Researcher: The target is a response regulator from Halobacteria, and the binder is a small designed protein.
Target sequence: MTTTETPDRAVDERRAEHIRVLLVDDSPDYLDALAGVLGGRYPDIEVSTATSAPDAFTVLNEEPVDCIVSDYRMPSVDGLEFLSAVRDEYPNTSFIMFTNKGNETVEGEAAAIGATDYLRKAGDVGGTDRLVERIRDAVGTGA
Starting binder sequence: LSEAERRAQEFERSLFLLYRKYRRKIRGRPPEVSEVMNPFFRFISKPPEDIDEREFRRLARRLRRRMKSFPPEDRDLVEEAIEEIRRVIESQ

The predicted pose of the binder on its target:
Amino acid sequence: MTTTETPDRAVDERRAEHIRVLLVDDSPDYLDALAGVLGGRYPDIEVSTATSAPDAFTVLNEEPVDCIVSDYRMPSVDGLEFLSAVRDEYPNTSFIMFTNKGNETVEGEAAAIGATDYLRKAGDVGGTDRLVERIRDAVGTGA
Amino acid sequence: LSEAERRAQEFERSLFLLYRKYRRKIRGRPPEVSEVMNPFFRFISKPPEDIDEREFRRLARRLRRRMKSFPPEDRDLVEEAIEEIRRVIESQ
């Protein structure tokens, strides 16, 4: 095992089914609810949350993240701007745009910037099975 | 949006743009520059209501002290970052 600089690589190889997800949305209540469902129902999912793009970068700088799940409509820095910033610094981290406020144009822009997937919110916390399936697909553990 | 909400969003956006600018600029520098700058990046990523000008000044002084042993190019970059962010904070 190497030193502490990239210990998560060795841990990931040993725990390939353990997925670290960062949820980004400007609603703290929504984040608490979704994180509770994902963390409580899916033992392979570890969840961190952020209420803005800057807050998300604090998490990204401090912890390993395998997959980002981000809303599109957020104040000050929206999900497309956030995606662009993520691709500048984390080109290989999976990124799912997860929103009920998008359209075909937003989906196309997200793909062009390098989103891994684009998924519409459906029933918010009630539709989590589909979100988890897409998270697993994006990280390559759902096959 | 109220006027106060609009100002807070513009402030957060301005700090985020500076965050991106300086993350890109330090990418080609030795990792020790990143290690010294990490507390600064964490500070400017806070919600607007949590940005404390007094804390910023203390952090800036600490950064300048830690950079004294670095090459002039790295010190100049850090000083540039401090001054740009100071201007954004003071424009609030």
Every structure here, and every gain, loss or tie in binding, is a computational estimate rather than a measurement. I'll call the best design so far the reference. The first variant carries E12Y in the binder's helix 1, an acid replaced by a bulky aromatic. How does it compare?

Modeller: It is predicted to bind worse, so the starting design stays the reference. E12 hydrogen-bonds to the target's S52 and S76 and rests against P54 and S76. The model can't place Y12 with confidence. Tyrosine's bulk probably suits this small, polar spot poorly.

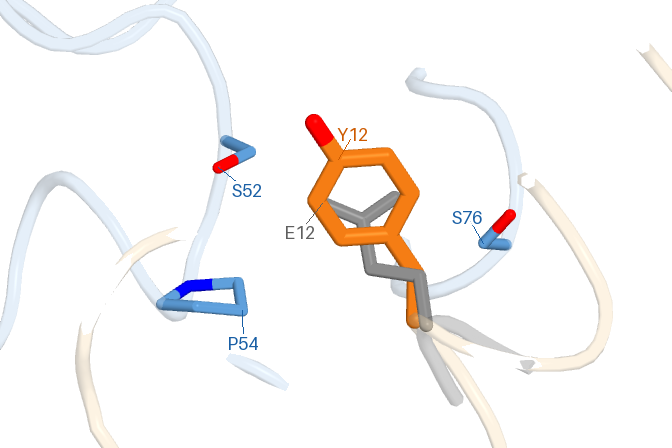
Close-up of E12Y, with the old side chain in gray, the new one in orange and the target's S52, P54 and S76 in blue. The close-ups each come from a single predicted structure, whose polar contacts are dashed; the text counts only contacts that most of the models share.

Researcher: Next is Y19R, also in helix 1: an aromatic gives way to a long, positively charged side chain.

Modeller: This variant is predicted to bind far more tightly, and R19 is carried forward. Y19 lies against the target's F57 and hydrogen-bonds to N61. R19 keeps the F57 contact, gives up N61 and forms a salt bridge with E89. Nearby, binder R20 gains contacts with S84 while R23 loses its hydrogen bond to N61. The new charge pairing with E89 is a likely reason for the gain.

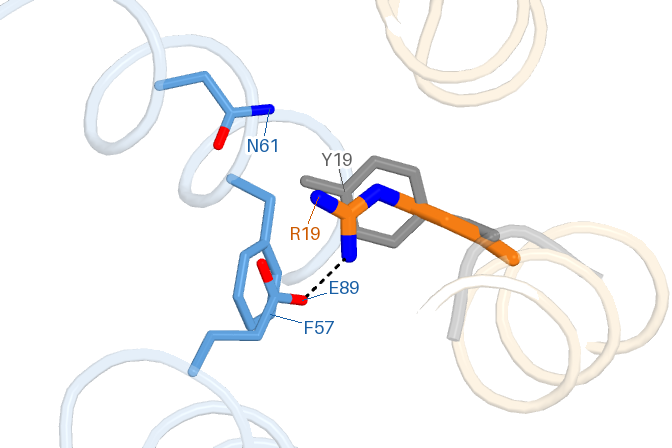
Close-up of Y19R beside the target's F57, N61 and E89.

Researcher: Now three substitutions together: R19G and R23L in helix 1, and R27F in the loop after it.

Modeller: Predicted affinity decreases sharply, and the reference stands. In it, R19 and R23 both pair with the target's E89, R19 also touches F57, and R27 only grazes D88. None of the three replacements has a reliable modelled position. Removing three positive charges beside acidic residues probably hurts, but the shares can't be separated.

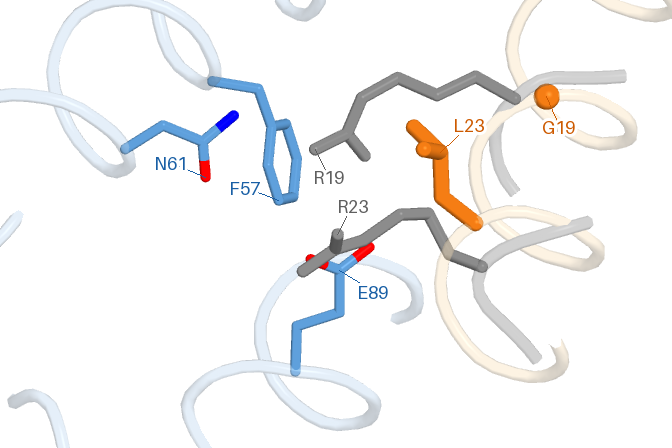
Close-up of R19G and R23L, with the target's F57, N61 and E89.

Researcher: Back to position 12, with E12Q. The size is nearly unchanged, but the charge is gone.

Modeller: The variant ranks lower, so E12 stays. The contacts don't show why: like E12, Q12 sits against the target's P54 and S76 and hydrogen-bonds to S76. The missing negative charge may matter, but nothing in the modelled interface confirms it.

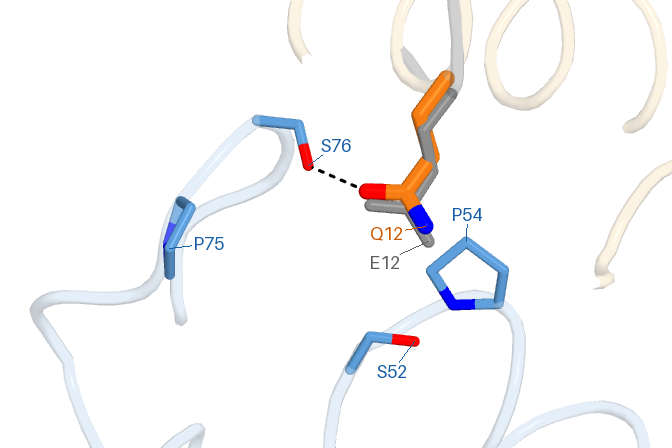
Close-up of E12Q near the target's S52, P54, P75 and S76.

Researcher: Another trio in helix 1: F16K, R20N and R24L.

Modeller: It comes out far behind in the prediction and is not adopted. F16 fills a greasy patch made by the target's A53, P54, F57, V77 and A85. R20 bonds with S84 and pairs with D88, which R24 also pairs with. All three new side chains lack a trustworthy placement. A charged lysine is probably a poor match for the greasy patch, though the two lost arginines could be as costly.

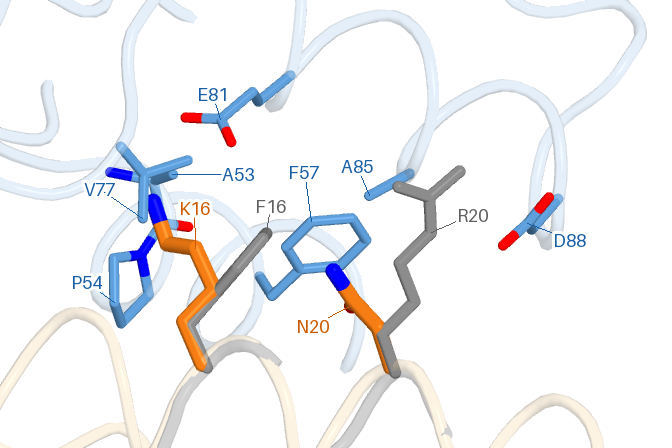
Close-up of F16K and R20N, the variant laid onto the earlier design's pose, with the target's A53, P54, F57, V77, E81, A85 and D88.

Researcher: What about R23Y and R24M in helix 1, combined with R27E in the loop?

Modeller: Binding is predicted to be much weaker, and the reference is unchanged. Y23 still lies against the target's E89 and M24 touches D88, but the salt bridges that R23 and R24 make with those acids are gone. E27 has no lasting contact. The likely lesson is that touching an acid is no substitute for pairing with its charge, although three changes are mixed here.

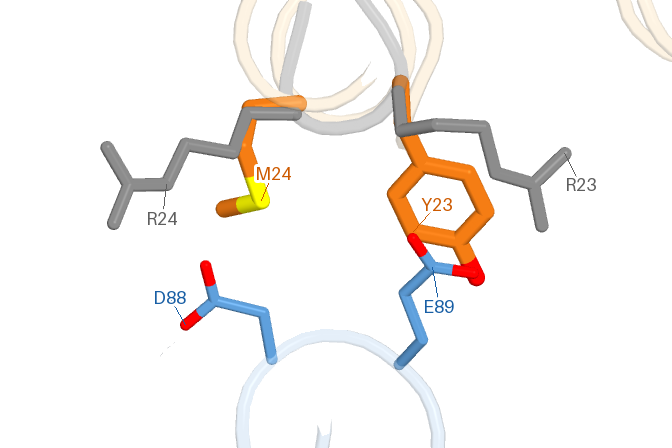
Close-up of R23Y and R24M beside the target's D88 and E89.

Researcher: Position 12 again, now E12D, which keeps the acid but shortens the side chain.

Modeller: This one is predicted to bind far worse, and E12 remains. D12 only skims the target's P54 and S76, and the hydrogen bond to S76 disappears. Aspartate is probably too short to reach what glutamate reaches.

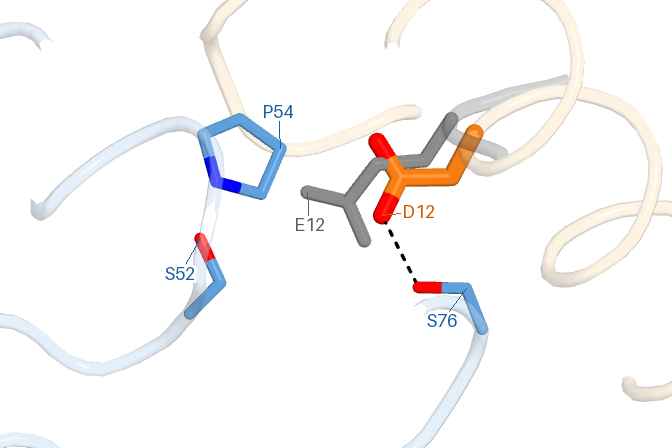
Close-up of E12D, with the target's S52, P54 and S76.

Researcher: The next variant combines F16V, R20P and R23K, all in helix 1.

Modeller: It ranks far lower, so none of the three is kept. The reference holds F16 in the greasy patch, R20 on S84, A85 and D88, and R23 on E89, all target residues. The model is unsure where any of the replacements sits. Proline commonly disturbs helices and may do so here, but this variant can't separate that from the other two changes.

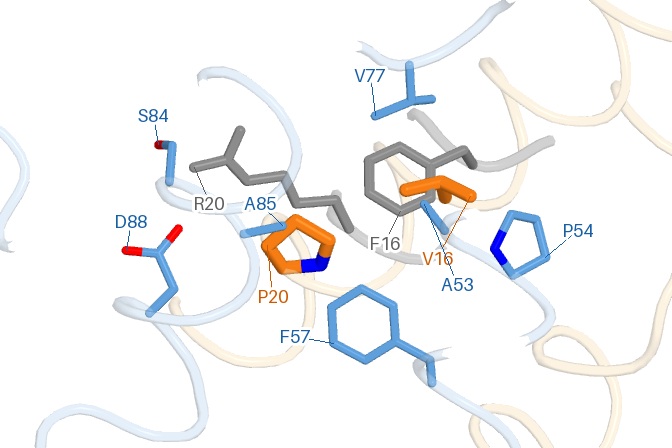
Close-up of F16V and R20P, with the target's A53, P54, F57, V77, S84, A85 and D88.

Researcher: Moving to helix 2: S45L, a small polar residue replaced by a larger greasy one.

Modeller: The variant is predicted to bind better, and L45 joins R19 in the reference. S45 touches only the target's P54, whereas L45 covers both P54 and F57. R19 loses its own contact with F57 but keeps its salt bridge with E89. The extra greasy contact probably outweighs that loss.

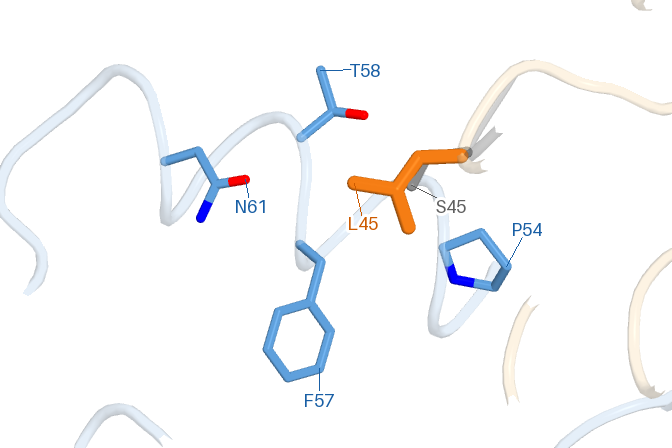
Close-up of S45L beside the target's P54, F57, T58 and N61.

Researcher: And L45E at the same position, swapping the greasy side chain for an acid?

Modeller: Predicted affinity drops by a large margin, so L45 stays. E45 still touches the target's F57 and gains a hydrogen bond to N61, but it leaves P54. R19 and R23 also pick up contacts with F57 and E89, which evidently don't compensate. A charged side chain is probably a poor fit against P54 and F57.

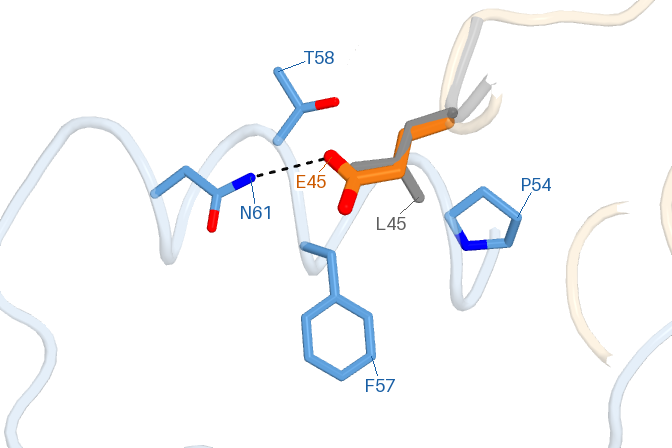
Close-up of L45E, with the target's P54, F57, T58 and N61.

Researcher: Next, R19Y in helix 1 comes with E35R in helix 2 and E53R in helix 3. The first puts the original tyrosine back.

Modeller: Together they come out ahead in the prediction, and all three are carried forward with L45. Y19 lies against the target's F57 and hydrogen-bonds to N61 and E89, replacing R19's salt bridge with E89. Residues 35 and 53 have no steady contact with the target before or after. With L45 present, tyrosine may suit position 19 well, but the gain can't be assigned to any one substitution.

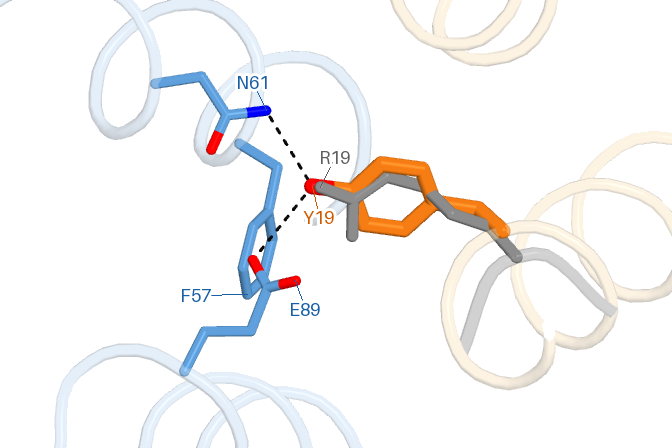
Close-up of R19Y beside the target's F57, N61 and E89.

Researcher: Now F16V by itself.

Modeller: It is predicted to bind far more weakly, and F16 stays. This isolates the substitution: on its own it is enough for a large predicted loss. V16 has no dependable modelled position against the target's A53, P54, F57, V77 and A85. Valine is greasy too, so the likely problem is its smaller size and missing ring.

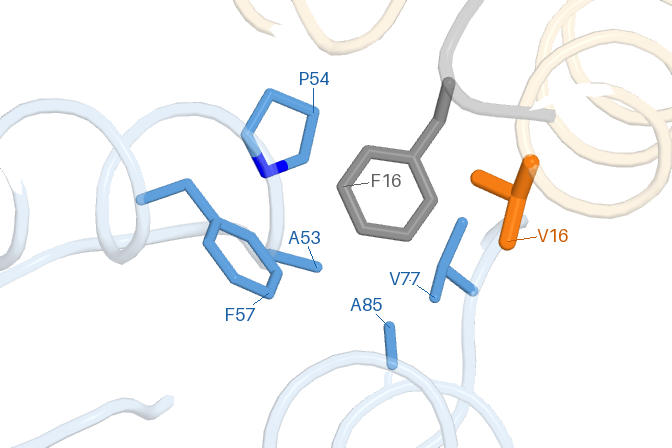
Close-up of F16V, with the target's A53, P54, F57, V77 and A85.

Researcher: E12Q returns, this time in the updated reference.

Modeller: Here it is predicted to bind about as well as the reference, which is kept. Q12 again matches E12's contacts with the target's P54 and S76. The earlier version of this substitution ranked lower, and the contacts don't explain the difference. Its effect may depend on the rest of the design.

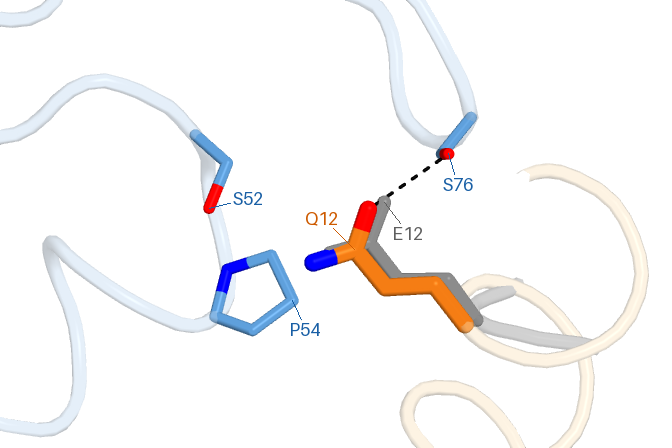
Close-up of E12Q near the target's S52, P54 and S76.

Researcher: L17M, another helix 1 substitution, exchanges one greasy side chain for another.

Modeller: Predicted affinity hardly moves, and L17 is retained. L17 has no steady contact with the target, and M17 only brushes V77. A position so lightly involved probably has little influence on binding.

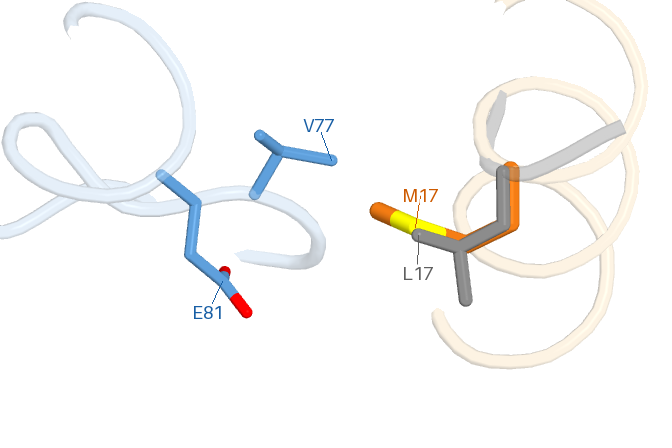
Close-up of L17M, with the target's V77 and E81.

Researcher: In the loop, R27K keeps the positive charge.

Modeller: The two designs rank level, so R27 stays. Either side chain hydrogen-bonds to the backbone of the target's D88, and that shared ability probably explains the tie.

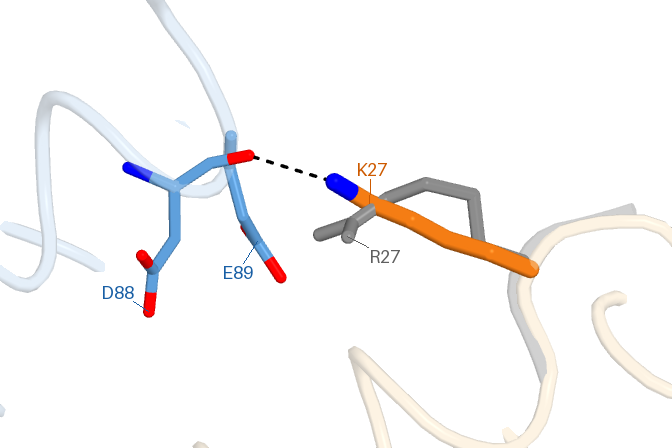
Close-up of R27K beside the target's D88 and E89.

Researcher: Then R20L in helix 1, with R42K and L45I in helix 2.

Modeller: This variant is predicted to bind much worse and is set aside. L20 touches the target's F57 and A85 but loses R20's links to S84 and D88. K42 makes only slight contact with E62, where R42 forms a salt bridge, and I45 no longer reaches P54. R27 gains a salt bridge with D88, while Y19 loses its bond to E89. Weaker charge pairing is a plausible cause, but the three substitutions can't be ranked.

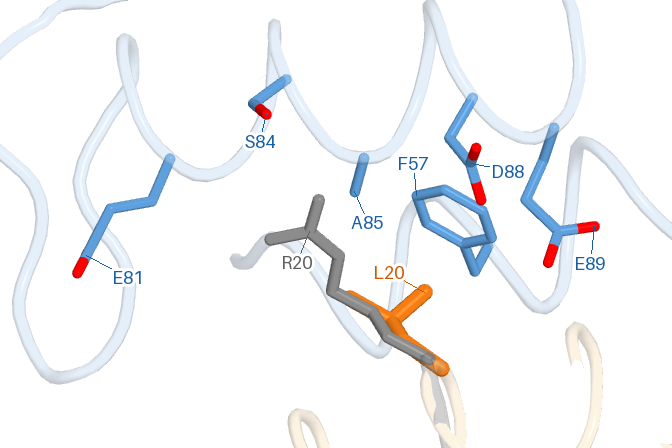
Close-up of R20L, with the target's F57, E81, S84, A85, D88 and E89.

Researcher: What of R13L and R23L in helix 1 with L45Y in helix 2?

Modeller: It falls far behind in the prediction, and the reference holds. There, R13 pairs with the target's E81 and bonds to the backbone of S76, R23 pairs with E89, and L45 covers P54 and F57. The model settles on no clear position for any replacement. Losing two positive charges near acids probably contributes, but L45Y may too.

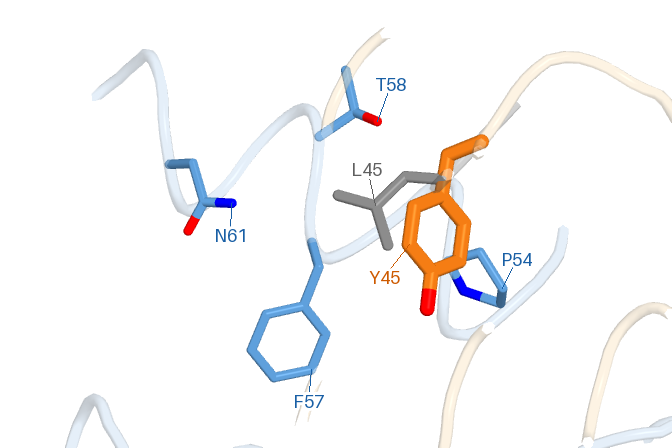
Close-up of L45Y, the variant laid onto the earlier design's pose, with the target's P54, F57, T58 and N61.

Researcher: Which design is best overall, then?

Modeller: The reference from the R19Y, E35R and E53R variant, predicted to bind far more tightly than the start. With Y19 restored, it differs from the start only by E35R, S45L and E53R.
Final binder sequence: LSEAERRAQEFERSLFLLYRKYRRKIRGRPPEVSRVMNPFFRFILKPPEDIDRREFRRLARRLRRRMKSFPPEDRDLVEEAIEEIRRVIESQ

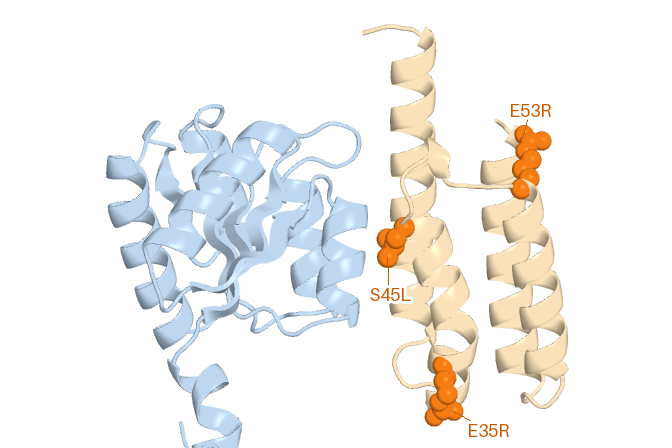
The whole final complex, with the target in pale blue, the binder in pale orange and the side chains that differ from the start as orange spheres.

Researcher: What does this target want from a binder?

Modeller: The predictions favor a greasy center ringed by positive charge. At position 16, they favor phenylalanine in the patch formed by the target's A53, P54, F57, V77 and A85; valine alone is costly, and lysine appears only in a losing trio. At 45, leucine against P54 and F57 beats serine, and glutamate is to be avoided. Isoleucine and tyrosine were seen there only in losing combinations.

Around that center, arginines at 13, 20, 23 and 24 face the target's acids E81, D88 and E89. Variants that replace them all rank far lower, but always with several changes at once, so no single arginine is proven essential. At 27, lysine serves as well as arginine.

Position 12 favors glutamate's length: aspartate is much worse, tyrosine is worse, and glutamine is worse or equal depending on the design. Position 19 also depends on context, with arginine favored over tyrosine at first, and tyrosine later part of a winning trio.